Shaping an antibody against SH3BGRL

A tyrosine sits between a glycine and a proline in a loop of the human adapter protein SH3BGRL. That loop, with neighboring loops and a charged helix, makes up our site, and our binder is an antibody Fv.

Here is the target: VIRVYIASSSGSTAIKKKQQDVLGFLEANKIGFEEKDIAANEENRKWMRENVPENSRPATGYPLPPQIFNESQYRGDYDAFFEARENNAVYAFLGLTAPPGSKEAEVQAKQQA

Here is the starting antibody: VH: EVQLVESGAEVKKPGSSVKVSCKASGGTFSSYAISWVRQAPGQGPEWMGGIIPILGIAKYAPKFQGRVTITADDFAGTVYMELSSLRSEDTAMYYCARDEYWGSGMDVWGKGTTVTVSS VL: QSVLTQPPSVSAAPGQKVTISCSGSSSNIGNDYVSWYQQLPGTAPKLLIYDNNKRPSGIPDRFSGSKSGTSATLGITGLQTGDEANYYCGTWDSSLSAGVVFGGGTKLTVL

Computed backbone of the complex, before any changes:
Amino acid sequence: VIRVYIASSSGSTAIKKKQQDVLGFLEANKIGFEEKDIAANEENRKWMRENVPENSRPATGYPLPPQIFNESQYRGDYDAFFEARENNAVYAFLGLTAPPGSKEAEVQAKQQA
Amino acid sequence: EVQLVESGAEVKKPGSSVKVSCKASGGTFSSYAISWVRQAPGQGPEWMGGIIPILGIAKYAPKFQGRVTITADDFAGTVYMELSSLRSEDTAMYYCARDEYWGSGMDVWGKGTTVTVSS
Amino acid sequence: QSVLTQPPSVSAAPGQKVTISCSGSSSNIGNDYVSWYQQLPGTAPKLLIYDNNKRPSGIPDRFSGSKSGTSATLGITGLQTGDEANYYCGTWDSSLSAGVVFGGGTKLTVL
Repeated sequence: VIRVYIASSSGSTAIKKKQQDVLGFLEANKIGFEEKDIAANEENRKWMRENVPENSRPATGYPLPPQIFNESQYRGDYDAFFEARENNAVYAFLGLTAPPGSKEAEVQAKQQA
Repeated sequence: EVQLVESGAEVKKPGSSVKVSCKASGGTFSSYAISWVRQAPGQGPEWMGGIIPILGIAKYAPKFQGRVTITADDFAGTVYMELSSLRSEDTAMYYCARDEYWGSGMDVWGKGTTVTVSS
Repeated sequence: QSVLTQPPSVSAAPGQKVTISCSGSSSNIGNDYVSWYQQLPGTAPKLLIYDNNKRPSGIPDRFSGSKSGTSATLGITGLQTGDEANYYCGTWDSSLSAGVVFGGGTKLTVL
């Protein structure tokens, strides 16, 4: 199950848009996911702090939502998601198999050939 | 290096309100929490509440719920604490402090500002 | 009436070792990270230990922290006269009225 850590109460327009981009993409492609709201539940915030890898944390401060996991495996932040989408590699980024006949499956077949 | 600077000392009458600011110099709050902690003469520190400005998360100690409001101006890099219905018991040193996670370690403290409530 | 209980005072001679205890419950120390603070007279508190047992940069290794069950301990070795201060533990309390709580403080006297 894909888990997306979000802050429902964020005052940042940038964070709101990034969260919407991620969640909207997952919904549009019918990828199953859970939202983990760090504003509603301190245990979600604690877990996110503990599980974003040290090399993926900002130089200062707390890792910011959205943060994307497959179960407990860290997949990345918004920038990593955006780059994967630009390269037709979102399923690989999420640790999922691209649907047969999808654009991503086609791109991956060409890269291997 | 980040330093926190509270606004200047205040003398207030009972029943009034006070609003204290906390500004980061040399940096921003980023994703840190900013807590307000007060300390009455001869007493230990007492957490009043805090805010994580970029996430819009504010929490308040139950003792102060309804009397304290903590807000942030992300552009100005400033957090505010307003305490209403002041009593003589509110006379204390008020600190702002930076924390990555509630209570795990407040690593940067302001020098504090005194609020005196007298009639 | 602190949620976290510390002895009111401890004392020892220069060069010796002391420990300062902080007793809590399953809703705070038992389930959350503990921090320790030194407060010299007339100054703001200073972080000594975070995340139970980690030291910020600039804190000498003669300061140590540990946690067991619902109790935490600050250890100070090689006592110096400059260590004379009040010491506070702090943590998150997750009970119904959740918030950060501090101990009542321990005054360390270096004889």

Every structure and binding outcome here is computed, not measured. Numbering runs sequentially along each chain, following no antibody scheme. Antibody residues carry VH or VL, and all others are the target's.

We begin with VH Ser30Asn/Ser31Thr and VL Asp32Asn. VH Ser30 grazes Thr60, VH Ser31 hydrogen-bonds to the Tyr62 backbone and rests against Tyr62 and Leu64, and VL Asp32 forms a salt bridge with Lys46. This candidate's predicted affinity is lower than that of the start. No reliable bound structure emerges, so contacts cannot tell us why.

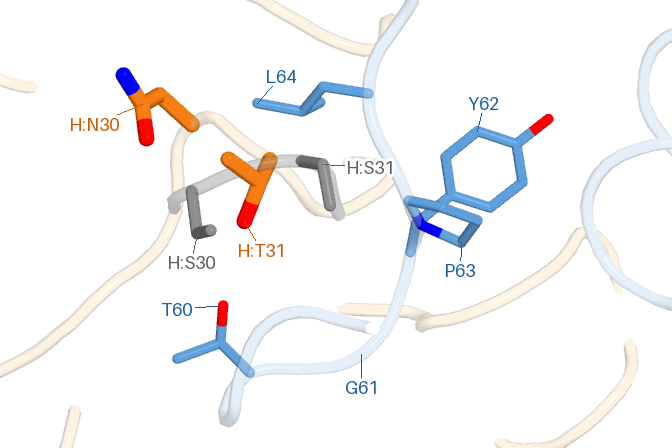
VH Ser30Asn/Ser31Thr beside Thr60 through Leu64, with old side chains gray, new ones orange and target residues blue. Each close-up shows one of several predicted models, with close polar atoms joined by dashes; the discussion ignores those that don't recur across predictions.

Now take VL Asp32Asn/Ser97Asn/Gly99Tyr, where only the aspartate has a steady partner, Lys46. Per the model, binding probably moves downward. The salt bridge becomes a hydrogen bond, and the other new side chains find nothing to hold. Giving up a charge pair plausibly costs something here.

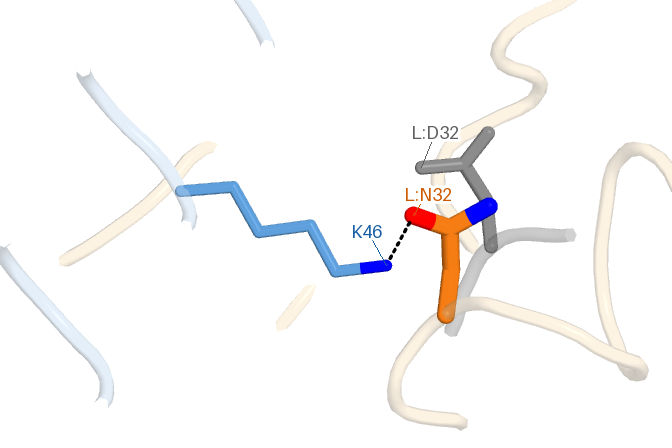
VL Asp32Asn beside Lys46.

Next comes VH Ser31Asn/Ser35His/Gly50Trp. VH Ser31 touches Tyr62 and Leu64, while the other two have no lasting contact. Introduce these and what you get is a slight improvement in predicted binding, so this becomes the current lead. VH Trp50 lies against Arg45, VH Asn31 keeps only Leu64, and VH His35 stays clear. An aromatic ring suits arginine's flat, charged end, which may offset the loss of VH Glu100's salt bridge to Arg49, though no substitution is isolated.

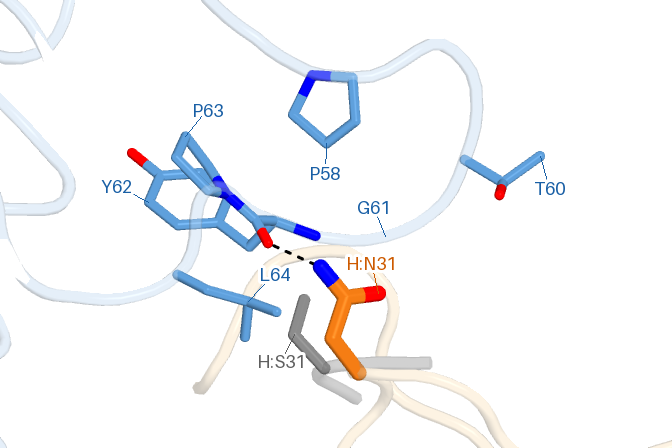
VH Ser31Asn beside Pro58 and Thr60 through Leu64.

VH Gly103Asp adds an acid where glycine had no steady contact. The predicted takeaway is that binding probably deteriorates. The aspartate only brushes Arg45, and VL Trp92 comes off Glu42. Perhaps the charge sheds water without gaining a proper partner.

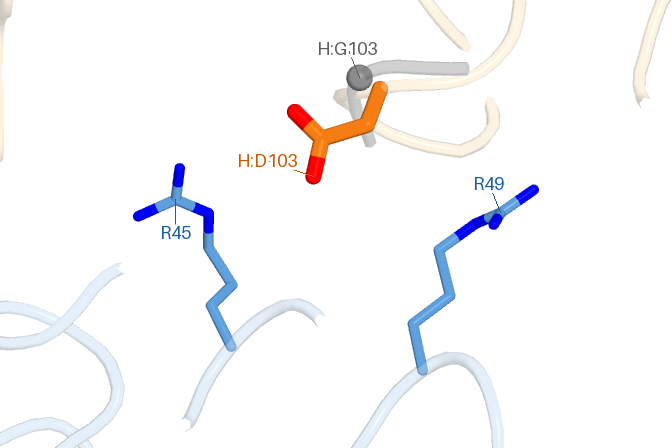
VH Gly103Asp with Arg45 and Arg49.

Consider VH His35Ser/Lys59Asn with VL Asp32Asn. In the current lead, neither VH residue engages the target, while the aspartate pairs with Lys46. The thing to know about this candidate is that it weakens the modelled interaction. VL Asn32 hardly reaches Lys46, and VH Trp50 leaves Arg45. Either loss could be responsible.

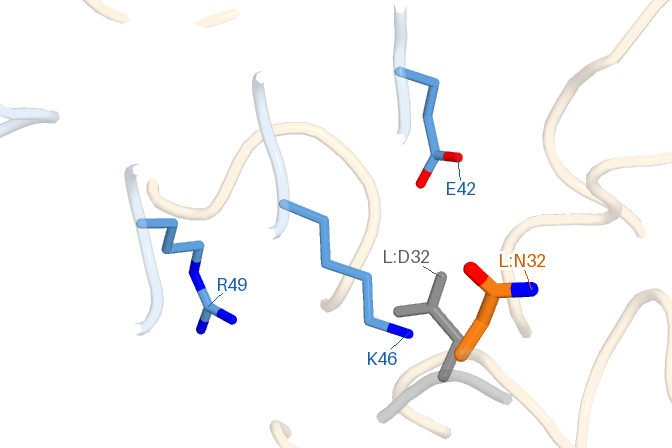
VL Asp32Asn with Glu42, Lys46 and Arg49.

Then we have VH Ile52Phe with VL Asp32Asn/Ser94Thr. The isoleucine skims Arg45, the aspartate holds Lys46, and the serine has no regular partner. Computed affinity is lower than the current lead's. VH Phe52 reaches Tyr62, but the Lys46 salt bridge goes and VH Lys59 sits near Arg45. Poorer charge matching may outweigh the aromatic contact.

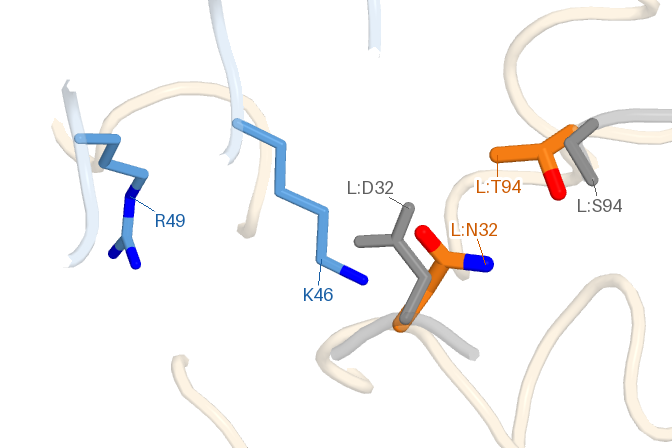
VL Asp32Asn/Ser94Thr with Lys46 and Arg49.

VH Asn31Arg with VL Asp32Asn replaces residues touching Leu64 and Lys46, respectively. Modelled binding probably moves downward. The arginine spans Pro58 and Leu64 and hydrogen-bonds to Thr60, while VL Asn32 hydrogen-bonds to Lys46. Yet the salt bridge is gone, VH Trp50 loses Arg45 and VL Trp92 loses Glu42, so gains on the loop seem not to repay losses on the helix.

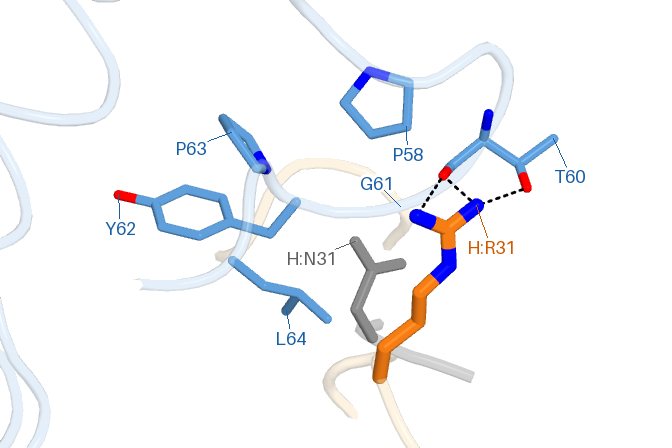
VH Asn31Arg beside Pro58 and Thr60 through Leu64.

Now combine VH Ile52Phe/Gly103Asp with VL Asp32Gln/Val100Trp. The isoleucine grazes Arg45, VL Asp32 pairs with Lys46, and the glycine and valine have no steady contact. What you get is an improvement in predicted binding, and all four substitutions enter the current lead. VH Phe52 meets Tyr62, as does VH Leu55, and VH Asp103 forms a salt bridge with Arg49. VL Gln32 only brushes Lys46, and VL Trp100 stays off the target. Notice that the aspartate that probably hurt alone now has a partner. Its value may depend on its neighbors, though the credit belongs to the whole set.

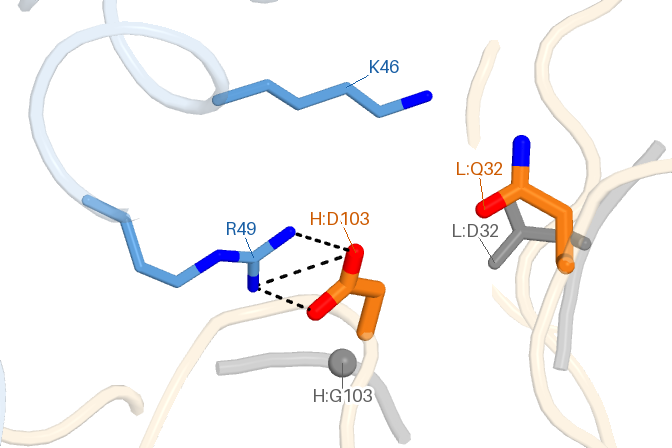
VL Asp32Gln and VH Gly103Asp with Lys46 and Arg49, the old binder overlaid on the new pose.

In VL Lys54Glu/Ser94Thr/Trp100Val, only the serine starts out touching the target, faintly, at Glu42. Here's the takeaway: predicted binding holds about steady, and the current lead stays. The threonine keeps that faint touch and the others remain uninvolved, suggesting these positions tolerate some change.

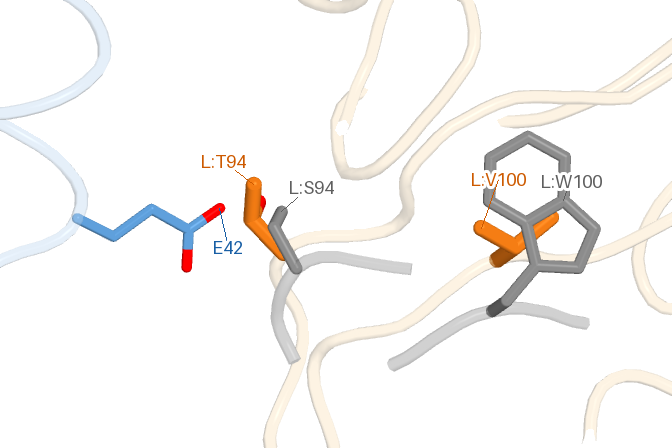
VL Ser94Thr/Trp100Val with Glu42.

Turn to VH Leu55Phe with VL Trp100Val. The leucine nestles against Ile38, Arg45 and Tyr62, its backbone bonding to Ser9 and Ser10, while the tryptophan has no steady contact. This pair weakens the computed interaction. The phenylalanine gains Ala7 and Pro65 but loses Arg45 and the Ser10 hydrogen bond. Since the valine was tolerated in the previous candidate, the likelier cause is a bulky ring displacing the backbone.

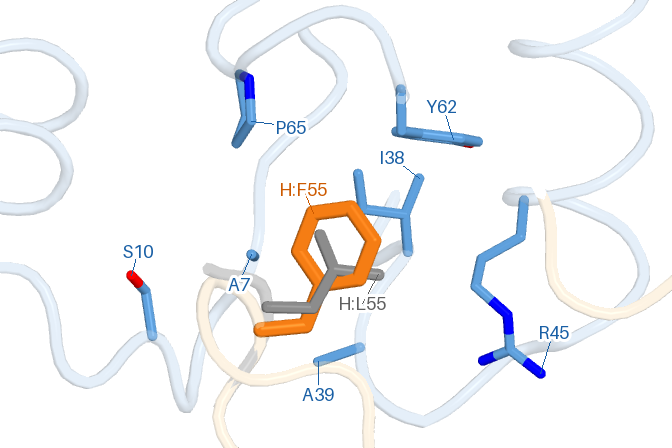
VH Leu55Phe among Ala7, Ser10, Ile38, Arg45, Tyr62 and Pro65.

VH Ile57Phe changes a residue resting on Ala39. Seemingly, predicted affinity is about the same, so we keep the isoleucine. The ring adds Ala40, but VH Leu55 loses Tyr62 and VH Trp102 loses Arg49. Gains and losses may simply cancel.

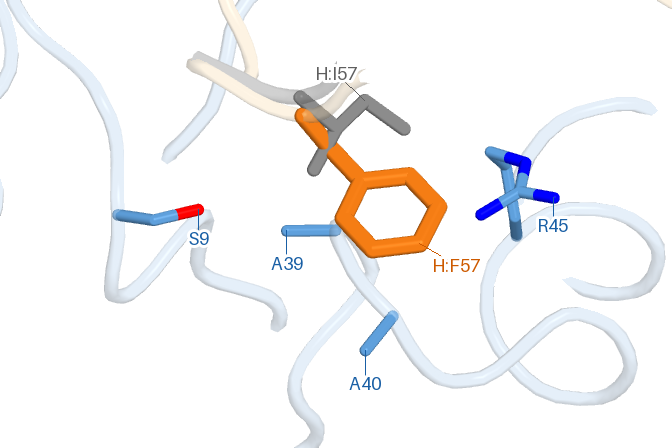
VH Ile57Phe with Ser9, Ala39, Ala40 and Arg45.

Next is VH Glu100Asp with VL Gln32Asn/Trp100Val. The glutamate lies against Gly61 and bonds to its backbone, the glutamine skims Lys46, and the tryptophan stays clear. Per the model, binding moves downward. The aspartate keeps the hydrogen bond but not the packing, and VH Asn31 and VH Leu55 loosen their hold on the Tyr62 loop. Contacts at the two VL positions are unchanged, so the shorter acid is a reasonable suspect.

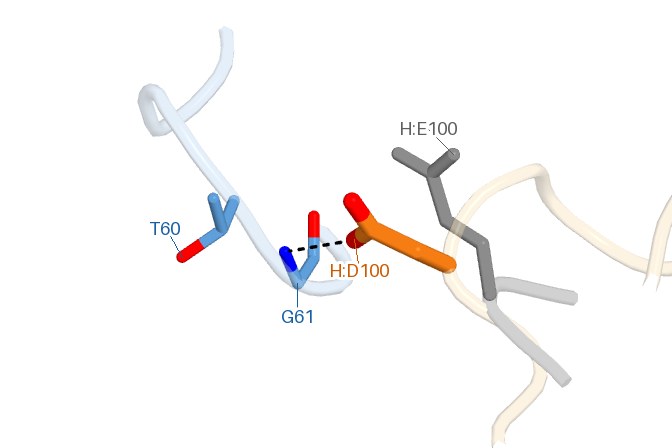
VH Glu100Asp beside Thr60 and Gly61.

Take VH Asn31Arg with VL Gln32His/Ser94Thr. The asparagine rests on Gly61 and bonds to the Thr60 and Tyr62 backbones, while the VL residues brush Lys46 and Glu42, respectively. Introduce these and you get a probable decline in predicted binding. The arginine trades Gly61 for Pro58 and Leu64, the VL contacts stay faint, and VH Leu55 loses Tyr62. A long side chain may unsettle the loop, although VH Asp103 gains a salt bridge to Lys46, so the evidence is mixed.

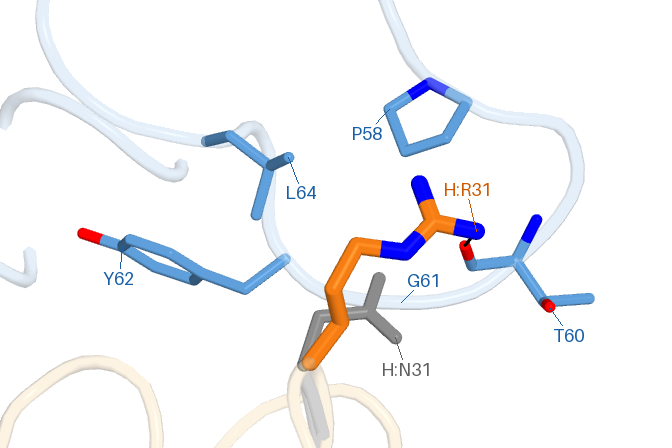
VH Asn31Arg with Pro58, Thr60, Gly61, Tyr62 and Leu64.

VL Gln32Asn shortens a side chain that just reaches Lys46. The takeaway is that predicted binding improves slightly, making this the current lead. The asparagine touches Lys46 just as lightly, so contacts don't explain the gain.

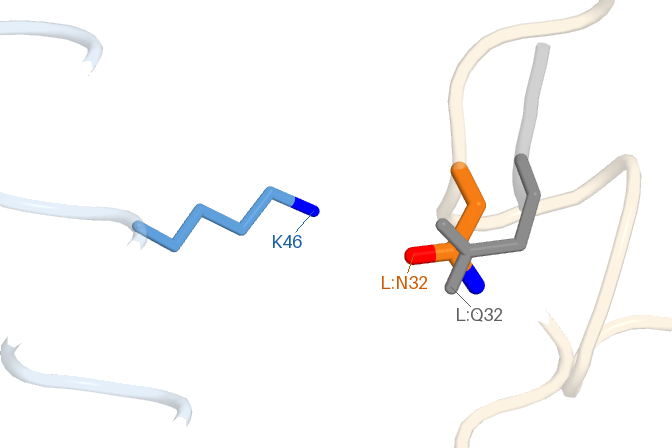
VL Gln32Asn beside Lys46.

That candidate is the best overall. It carries VH Ser31Asn/Ser35His/Gly50Trp/Ile52Phe/Gly103Asp and VL Asp32Asn/Val100Trp, and is predicted to bind far better than the start, with moderate confidence in the modelled interface.

Here is its sequence: VH: EVQLVESGAEVKKPGSSVKVSCKASGGTFSNYAIHWVRQAPGQGPEWMGWIFPILGIAKYAPKFQGRVTITADDFAGTVYMELSSLRSEDTAMYYCARDEYWDSGMDVWGKGTTVTVSS VL: QSVLTQPPSVSAAPGQKVTISCSGSSSNIGNNYVSWYQQLPGTAPKLLIYDNNKRPSGIPDRFSGSKSGTSATLGITGLQTGDEANYYCGTWDSSLSAGWVFGGGTKLTVL

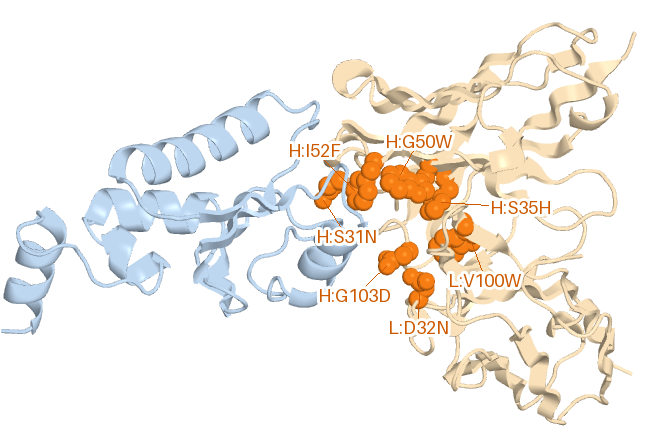
The whole final complex, with the target pale blue, the binder pale orange and side chains that differ from the start as orange spheres.

So what does this target want? Around Tyr62, the predictions favor hydrophobic cover from VH Phe52, VH Leu55 and VH Tyr101, with a compact amide at VH position 31 and glutamate's reach at VH position 100 to engage the loop backbone. They also favor keeping the backbone of VH positions 54 to 56 bonded to Ser9 and Ser10.

On the helix, the favored design meets Arg49 with acids, VH Asp103 and VL Asp51. Aromatics do much of the rest: VH Trp102 against Arg45 and Lys46, VL Tyr33 at Arg49 and Glu50, and VL Trp92 at Glu42. VL position 32 calls for care, since asparagine appears in several losing combinations yet edges out glutamine, and is never compared with aspartate alone.

The predictions lean against phenylalanine at VH position 55, arginine at VH position 31 and aspartate at VH position 100, though each comes with other substitutions. They also discourage adding a charge without a partner, or chasing new contacts at the expense of those already in place.